# Fitting a Minibinder to a Cupin, Round by Round

The starting design is a helical minibinder of 89 residues. It rests its fourth helix and the preceding loop against the target's strands and loops, with its second helix alongside. The target is a cupin type-2 domain-containing protein from Caldiarchaeum subterraneum.

Target sequence: MSKVRSVCWDELAWEKVRDDFHRKMVSGERVMVAKLLLKKGARVQMHRHVNEQLTVVLEGSIKFWFDDNTELVAKTGDVVVIPSNVGHAAEALEDTVTFDIFCTAAGRLANRKRPLPTTIAP

Starting design: SVVERALDIFRRLREARRGEDPEEASADLLRELYEIIRAIAPEDAAELYARVKREMEEDAARNGLGSPLDPDLSHHAVRLRRIAEEAEQ

In silico complex, binder last:
């Protein structure tokens, strides 16, 4: 059964993805948020996924480039909206902290004729 | 065992997500995985989490960061960790 809960970021351990790229994750049933810590110069390789992604820049600045050959720089306070399956890569232009927010499969499939089981029911 | 079944599903999901436009191809696997995790015993969740984490790290070493950067795979790993940790309280 799903209940309202709170999670303190400071109580979560950082996962080291690489020496210059750490993250923490909190997941609801339909939405997940990852907190990313990227050192200046850290790169996230070109990748894509079915999940729509919003990246909120909390501190610093980050350059994105996309598989349609466009690019942008997002800085503190900006939100980057990355649609489903758009390829993206990134480089931290300075030490950067972001929230990356994704829908889960349960969130994406809720309106299909055969919804995914969730912890909400019963 | 439920741990072995869930691991098989994680492996199949990882493979399906490397393919072209896989959401429908993986939907039944995702449905089954959600059902398993909803009912999983905490000690099985702890074992499964440790094994899933290890396999994702091994896949990243062989094939780059694709598996760790897949939000659906990461989401289920976070769910397993939570179930294991909540039972310890």
């Amino acid at each position: 059964m799903s209940k309202v809960r709170s999670v303190c970021w400071d109580e979560l351990a950082w996962e080291k993805v690489r020496d210059d790229f750490h993250r923490k994750m909190v997941s609801g049933e339909r939405v997940m948020v990852a907190k990313l810590l990227l050192k200046k110069g850290a790169r996230v390789q070109m990748h894509r996924h079915v999940n729509e992604q919003l990246t909120v820049v909390l501190e610093g600045s980050i350059k994105f480039w996309f598989d349609d050959n466009t690019e942008l720089v997002a800085k503190t306070g900006d939100v980057v909206v990355i649609p489903s399956n758009v390829g993206h890569a990134a480089e931290a232009l300075e030490d950067t902290v972001t929230f990356d927010i994704f829908c889960t499969a349960a969130g994406r499939l809720a309106n299909r004729k055969r919804p995914l089981p969730t912890t909400i029911a019963p | 065992s439920v741990v072995e079944r869930a691991l098989d599903i994680f492996r199949r999901l990882r493979e399906a997500r490397r393919g072209e436009d896989p959401e429908e191809a993986s939907a039944d696997l995702l449905r089954e995985l959600y059902e398993i995790i909803r009912a999983i015993a905490p000690e099985d969740a702890a074992e499964l989490y440790a094994r899933v984490k290890r396999e994702m790290e091994e896949d990243a070493a062989r094939n780059g960061l694709g598996s760790p950067l897949d939000p659906d795979l990461s989401h289920h790993a976070v769910r397993l960790r939570r179930i294991a940790e909540e039972a310890e309280q």

All structures and binding outcomes here are computed, not measured. Each round alters the best design so far, called the incumbent, and every substitution is in the binder.

## Around the target's V50 and N51

Problem 1: E23 in helix 2 lies against target V50 and forms a salt bridge with R108. Is the E23K variant predicted to retain less affinity than the incumbent?

Solution: Yes, far less, and it finds no reliable pose. The charge reversal probably turns attraction to target R108 into repulsion.

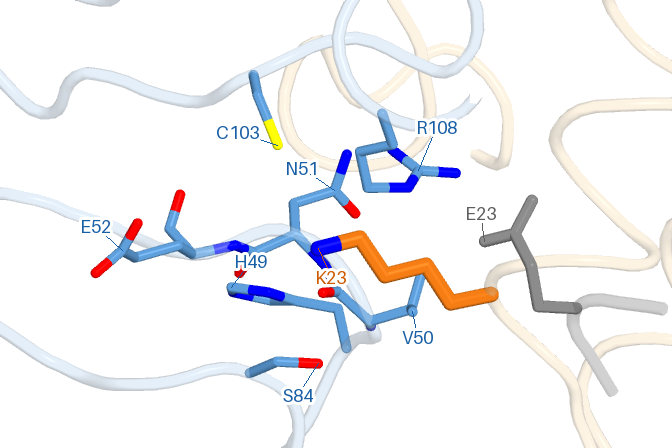
E23K laid onto the earlier pose, with the old side chain gray, the new one orange, and target residues, including V50 and R108, blue. The close-ups each come from a single predicted structure, whose polar contacts are dashed; some don't hold up in repeat predictions, and the text doesn't count them.

Problem 2: P71 in helix 4 nestles among target H49, N51 and F102. How would you characterise the modelled outcome of P71T?

Solution: Severely impaired binding is predicted, with no dependable placement. Proline's compact, rigid ring likely fits this partly aromatic pocket better than a branched, polar threonine.

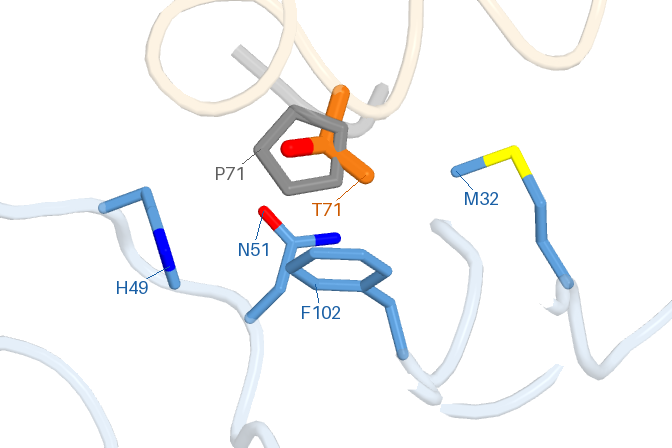
P71T with target M32, H49, N51 and F102.

Problem 3: Binder D72 hydrogen-bonds to target N51 and pairs with the charge of R108. Relative to the incumbent, should we expect D72L to bind more tightly or more loosely?

Solution: Much more loosely, by prediction, and the pose is uncertain. Leucine can make neither polar interaction, and apparently nothing in this design compensates.

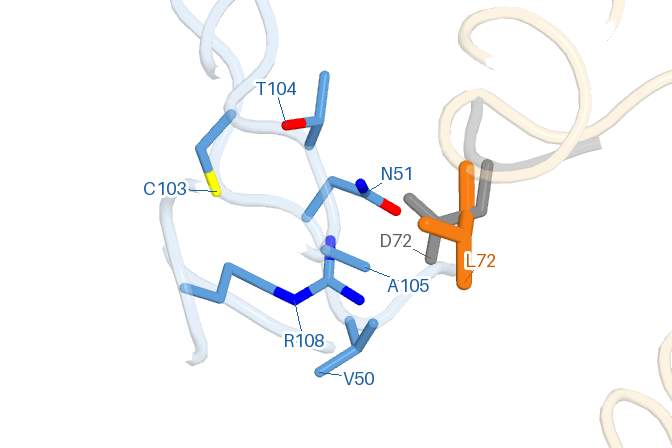
D72L overlaid on the earlier pose, near target N51, A105 and R108.

Problem 4: Along the helix from D72, binder H75 hydrogen-bonds to target S27 and touches M32 and T104. Does D72N/H75Y cost us any predicted binding?

Solution: Yes, the computed loss is large, and no convincing complex emerges. Asparagine lacks the charge that attracts target R108, and tyrosine may be too bulky, but their effects cannot be separated.

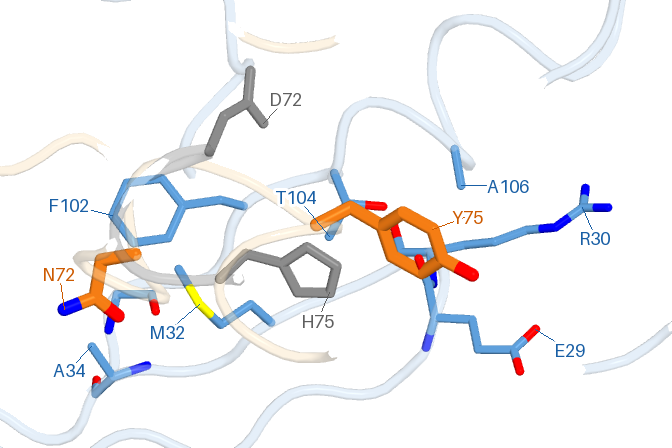
D72N/H75Y overlaid on the earlier pose, near target E29, M32 and T104.

## The binder's loop and outer surface

Problem 5: E47 in helix 3 has no lasting contact with the target. What happens to predicted affinity when E47R is introduced?

Solution: It holds about steady in the model. Arginine finds no regular partner either, which probably explains why this charge reversal is tolerated. The starting design remains the incumbent.

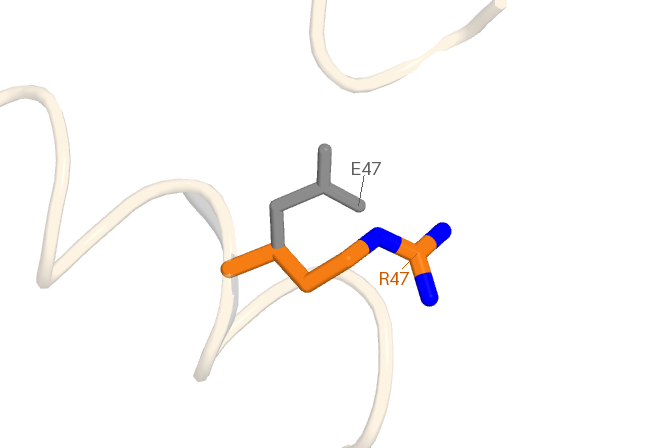
E47R, with no target residue close enough to draw.

Problem 6: The backbone of loop residue P68 hydrogen-bonds to target R23. Is the P68L variant expected to retain less affinity than the incumbent?

Solution: No, it is predicted to hold more, and P68L is carried forward. Leucine keeps the same backbone bond, so the contacts do not explain the gain. Removing proline's constraint may let the loop settle more comfortably.

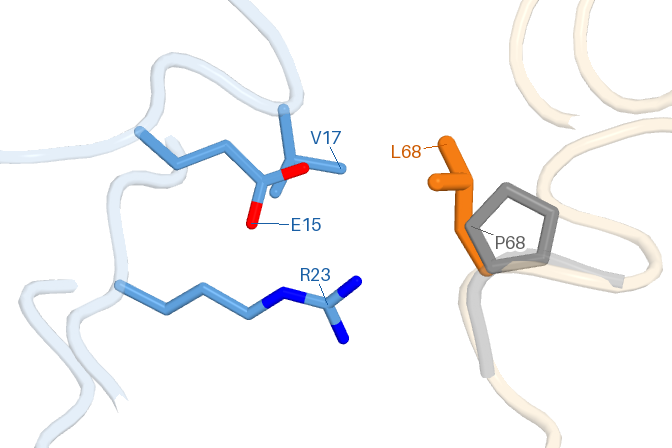
P68L with target E15, V17 and R23.

Problem 7: Binder D72 now bonds to the backbone of target A105 as well as to N51 and R108. How would you characterise the computed outcome of D72F?

Solution: Predicted binding is impaired, so the incumbent stays. The ring rests on target V50, N51 and A105, but the binder shifts. Its L30 and Y34 leave target A105 and A106, and its R17 moves away from the like-charged target R108. Here the new packing seems too little to repay the lost interactions.

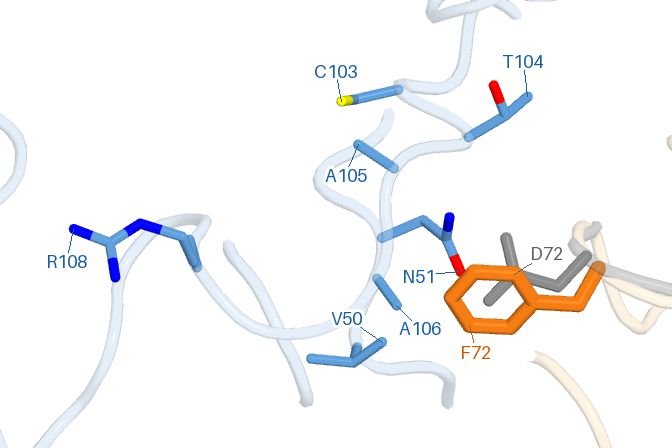
D72F with target V50, N51, A105 and R108.

Problem 8: Binder L68 holds target R23 through its backbone, while P71 sits among target H49, N51 and F102. Is L68D/P71Y modelled as a tighter or a looser binder than the incumbent?

Solution: Far looser in the prediction, without a trustworthy pose. Tyrosine may overfill the pocket, consistent with the preference for proline in round 2, though the aspartate could also contribute.

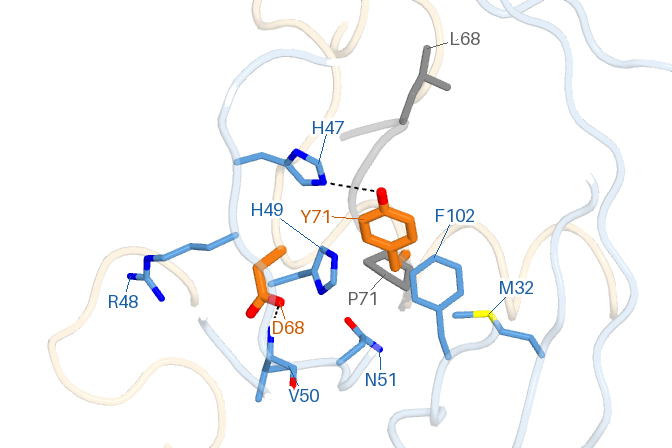
L68D/P71Y with target H47, H49, N51 and F102.

Problem 9: R5 in the binder's first helix makes no persistent target contact. Does R5K cost us anything in predicted binding?

Solution: No, modelled binding roughly holds. Lysine keeps the charge and likewise has no regular partner, so the target probably senses little difference. The substitution is not kept.

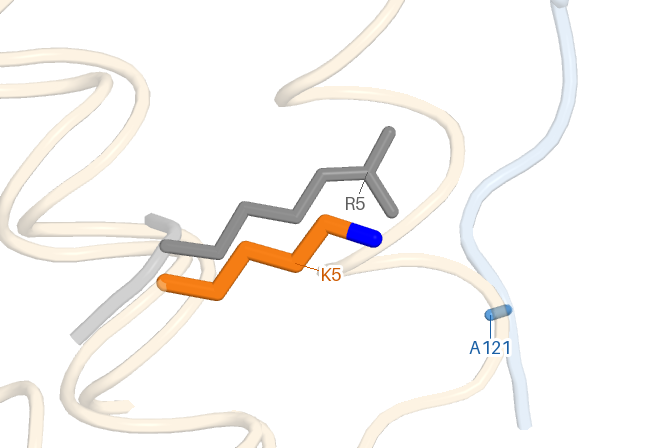
Binder R5K with target A121.

Problem 10: Loop residue G64 only grazes target Q45. What happens to computed affinity when G64D is introduced?

Solution: Predicted affinity stays about level, and the incumbent stands. Aspartate makes no lasting contact. Binder L68 and L69 gain packing against target R23 and F21, while binder L65 lets go of target R18 and F21, changes that may cancel out.

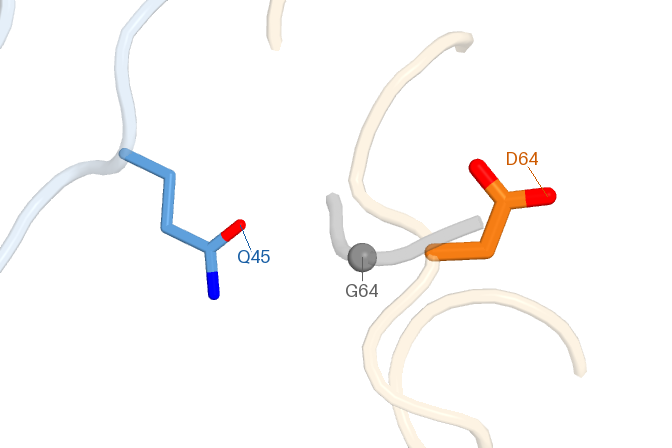
G64D with target Q45.

## Helix 4 and its neighbours

Problem 11: S74 in helix 4 touches target M25. Is the S74N variant predicted to retain less affinity than the incumbent?

Solution: No, its computed affinity is higher, and S74N joins P68L in the incumbent. Asparagine keeps target M25, reaches M32 and hydrogen-bonds to R23, so its longer polar side chain plausibly spans a gap that serine cannot. Elsewhere, binder R31 bonds to the backbone of target L109 and binder V78 meets target S27, while binder L30 leaves target A105.

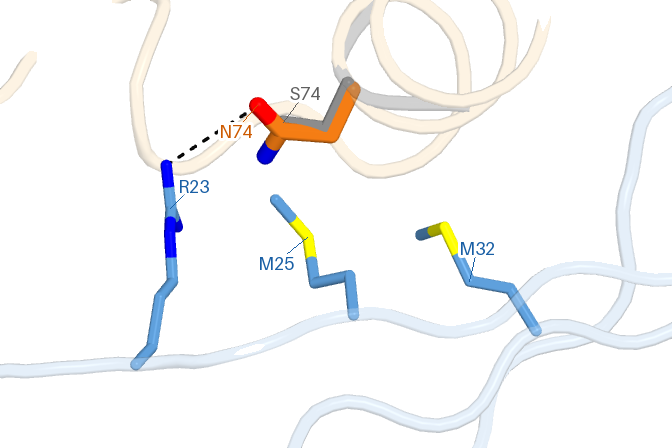
S74N with target R23, M25 and M32.

Problem 12: Binder L65 lies against target V17 and F21, with a backbone bond to Q45. Binder D72 still engages target N51, A105 and R108. How would you characterise the modelled outcome of L65E/D72F?

Solution: Predicted binding is badly impaired, and the binder cannot be placed with confidence. A charge beside greasy target V17 and F21 is a plausible cause, but D72F may share the blame.

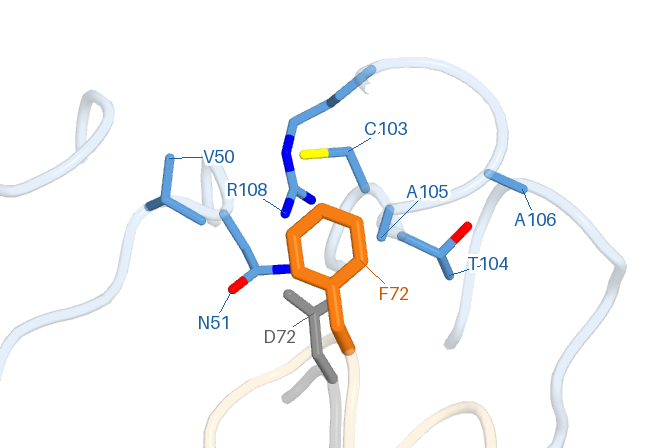
D72F overlaid on the earlier pose, near target V50, N51 and R108.

Problem 13: Binder R17 now just brushes target V50, and D72 keeps its polar links to target N51, A105 and R108. Should we expect R17L/D72F to bind more tightly or more loosely than the incumbent?

Solution: More tightly, by prediction, and both substitutions are kept. L17 still only brushes target V50, while F72 covers target V50, N51, T104 and A105. Binder P22 gains contact with target V50 and binder H75 bonds to target T104, although binder L30 and R31 release target L109.

Perhaps removing the arginine's positive charge makes the aspartate dispensable, letting nonpolar packing take over. However, R17L is not tested alone, and S74N has also arrived since round 7, so neither substitution can claim the credit.

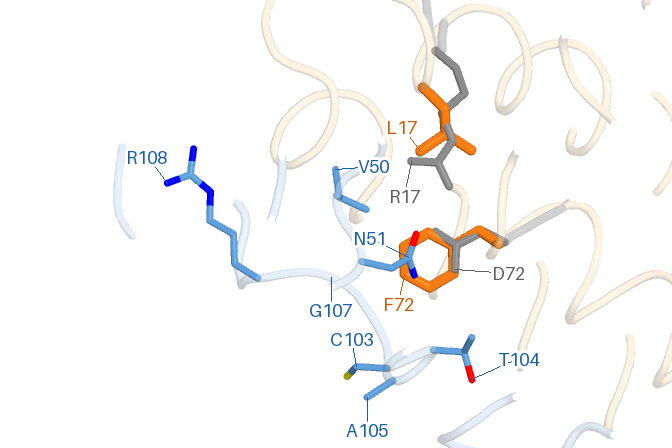
R17L/D72F with target V50, N51, T104 and A105.

## Packing across the interface

Problem 14: P22 in helix 2 now leans on target V50. Does P22E cost us any predicted binding?

Solution: Yes, a great deal is lost in the model, along with any clear pose. Glutamate probably suits the nonpolar valine poorly, and proline's rigidity may also help shape the start of the helix.

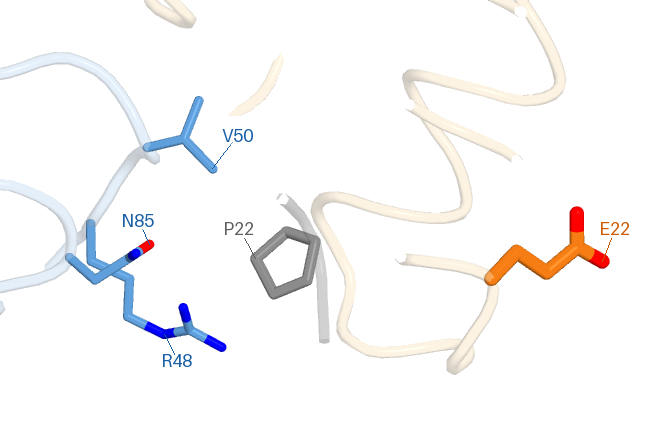
P22E overlaid on the earlier pose, near target R48, V50 and N85.

Problem 15: Loop residue G66 skims target Q45, and V78 in helix 4 sits against target M25 and S27. What happens to predicted affinity with G66Q/V78W?

Solution: Computed affinity falls sharply. Q66 bonds to the backbone of target R48 and binder A27 meets target L109, but W78 keeps only target S27. Binder Y34 and H75 lose their hydrogen bonds to target E29 and T104, and binder R82 no longer rests on target R5. Tryptophan may wedge the helix away, though losing a flexible glycine could also matter.

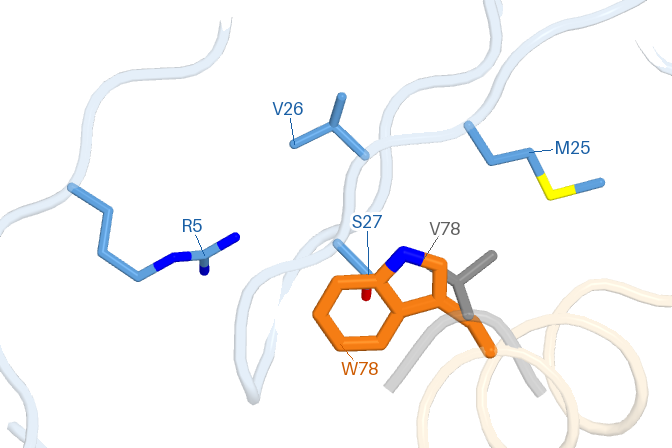
V78W with target R5, M25, V26 and S27.

Problem 16: Loop residue L69 tucks among target F21, V44, Q45 and H47. Is the L69T variant expected to retain less affinity than the incumbent?

Solution: Yes, far less is predicted, and its placement is unreliable. The shorter, more polar threonine likely leaves this largely hydrophobic pocket underfilled.

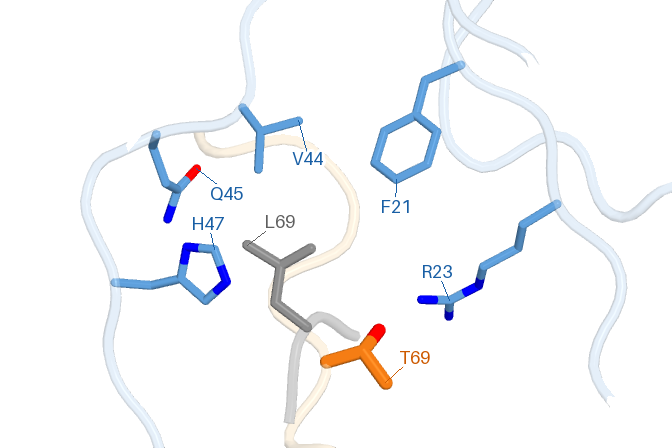
L69T overlaid on the earlier pose, near target F21, V44, Q45 and H47.

## The whole interface

The best design is the incumbent from round 13, R17L/P68L/D72F/S74N, which is predicted to bind far better than the start and has a confidently modelled interface.

Final design: SVVERALDIFRRLREALRGEDPEEASADLLRELYEIIRAIAPEDAAELYARVKREMEEDAARNGLGSLLDPFLNHHAVRLRRIAEEAEQ

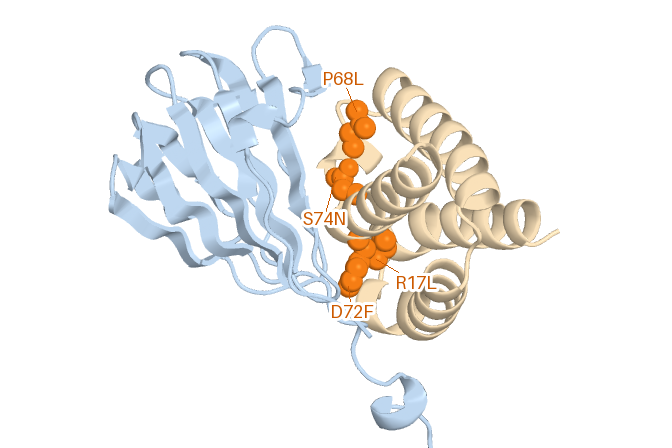
The final complex, with the target pale blue, the binder pale orange, and side chains that differ from the start as orange spheres.

The predictions favor an interface carried by the binder's loop and fourth helix. In the loop, that means leucine at 69 for the pocket around target F21 and V44, probably a nonpolar residue at 65, and leucine over proline at 68. In the helix, it means proline at 71 against target H49 and F102, and asparagine at 74 to reach target R23. Binder H75 and a compact V78 also look worth keeping, though the evidence comes only from paired substitutions.

Beside target V50, the predictions favor proline at binder position 22 and glutamate over lysine at 23. Position 72 depends on context: aspartate does best while the binder has R17, and phenylalanine comes out ahead only together with L17, in a design carrying N74. They argue against threonine at 69 or 71, glutamate at 22 and, less certainly, large aromatics at 71, 75 or 78. Substitutions at positions with little target contact, such as 5, 47 and 64, leave predicted binding much as it is.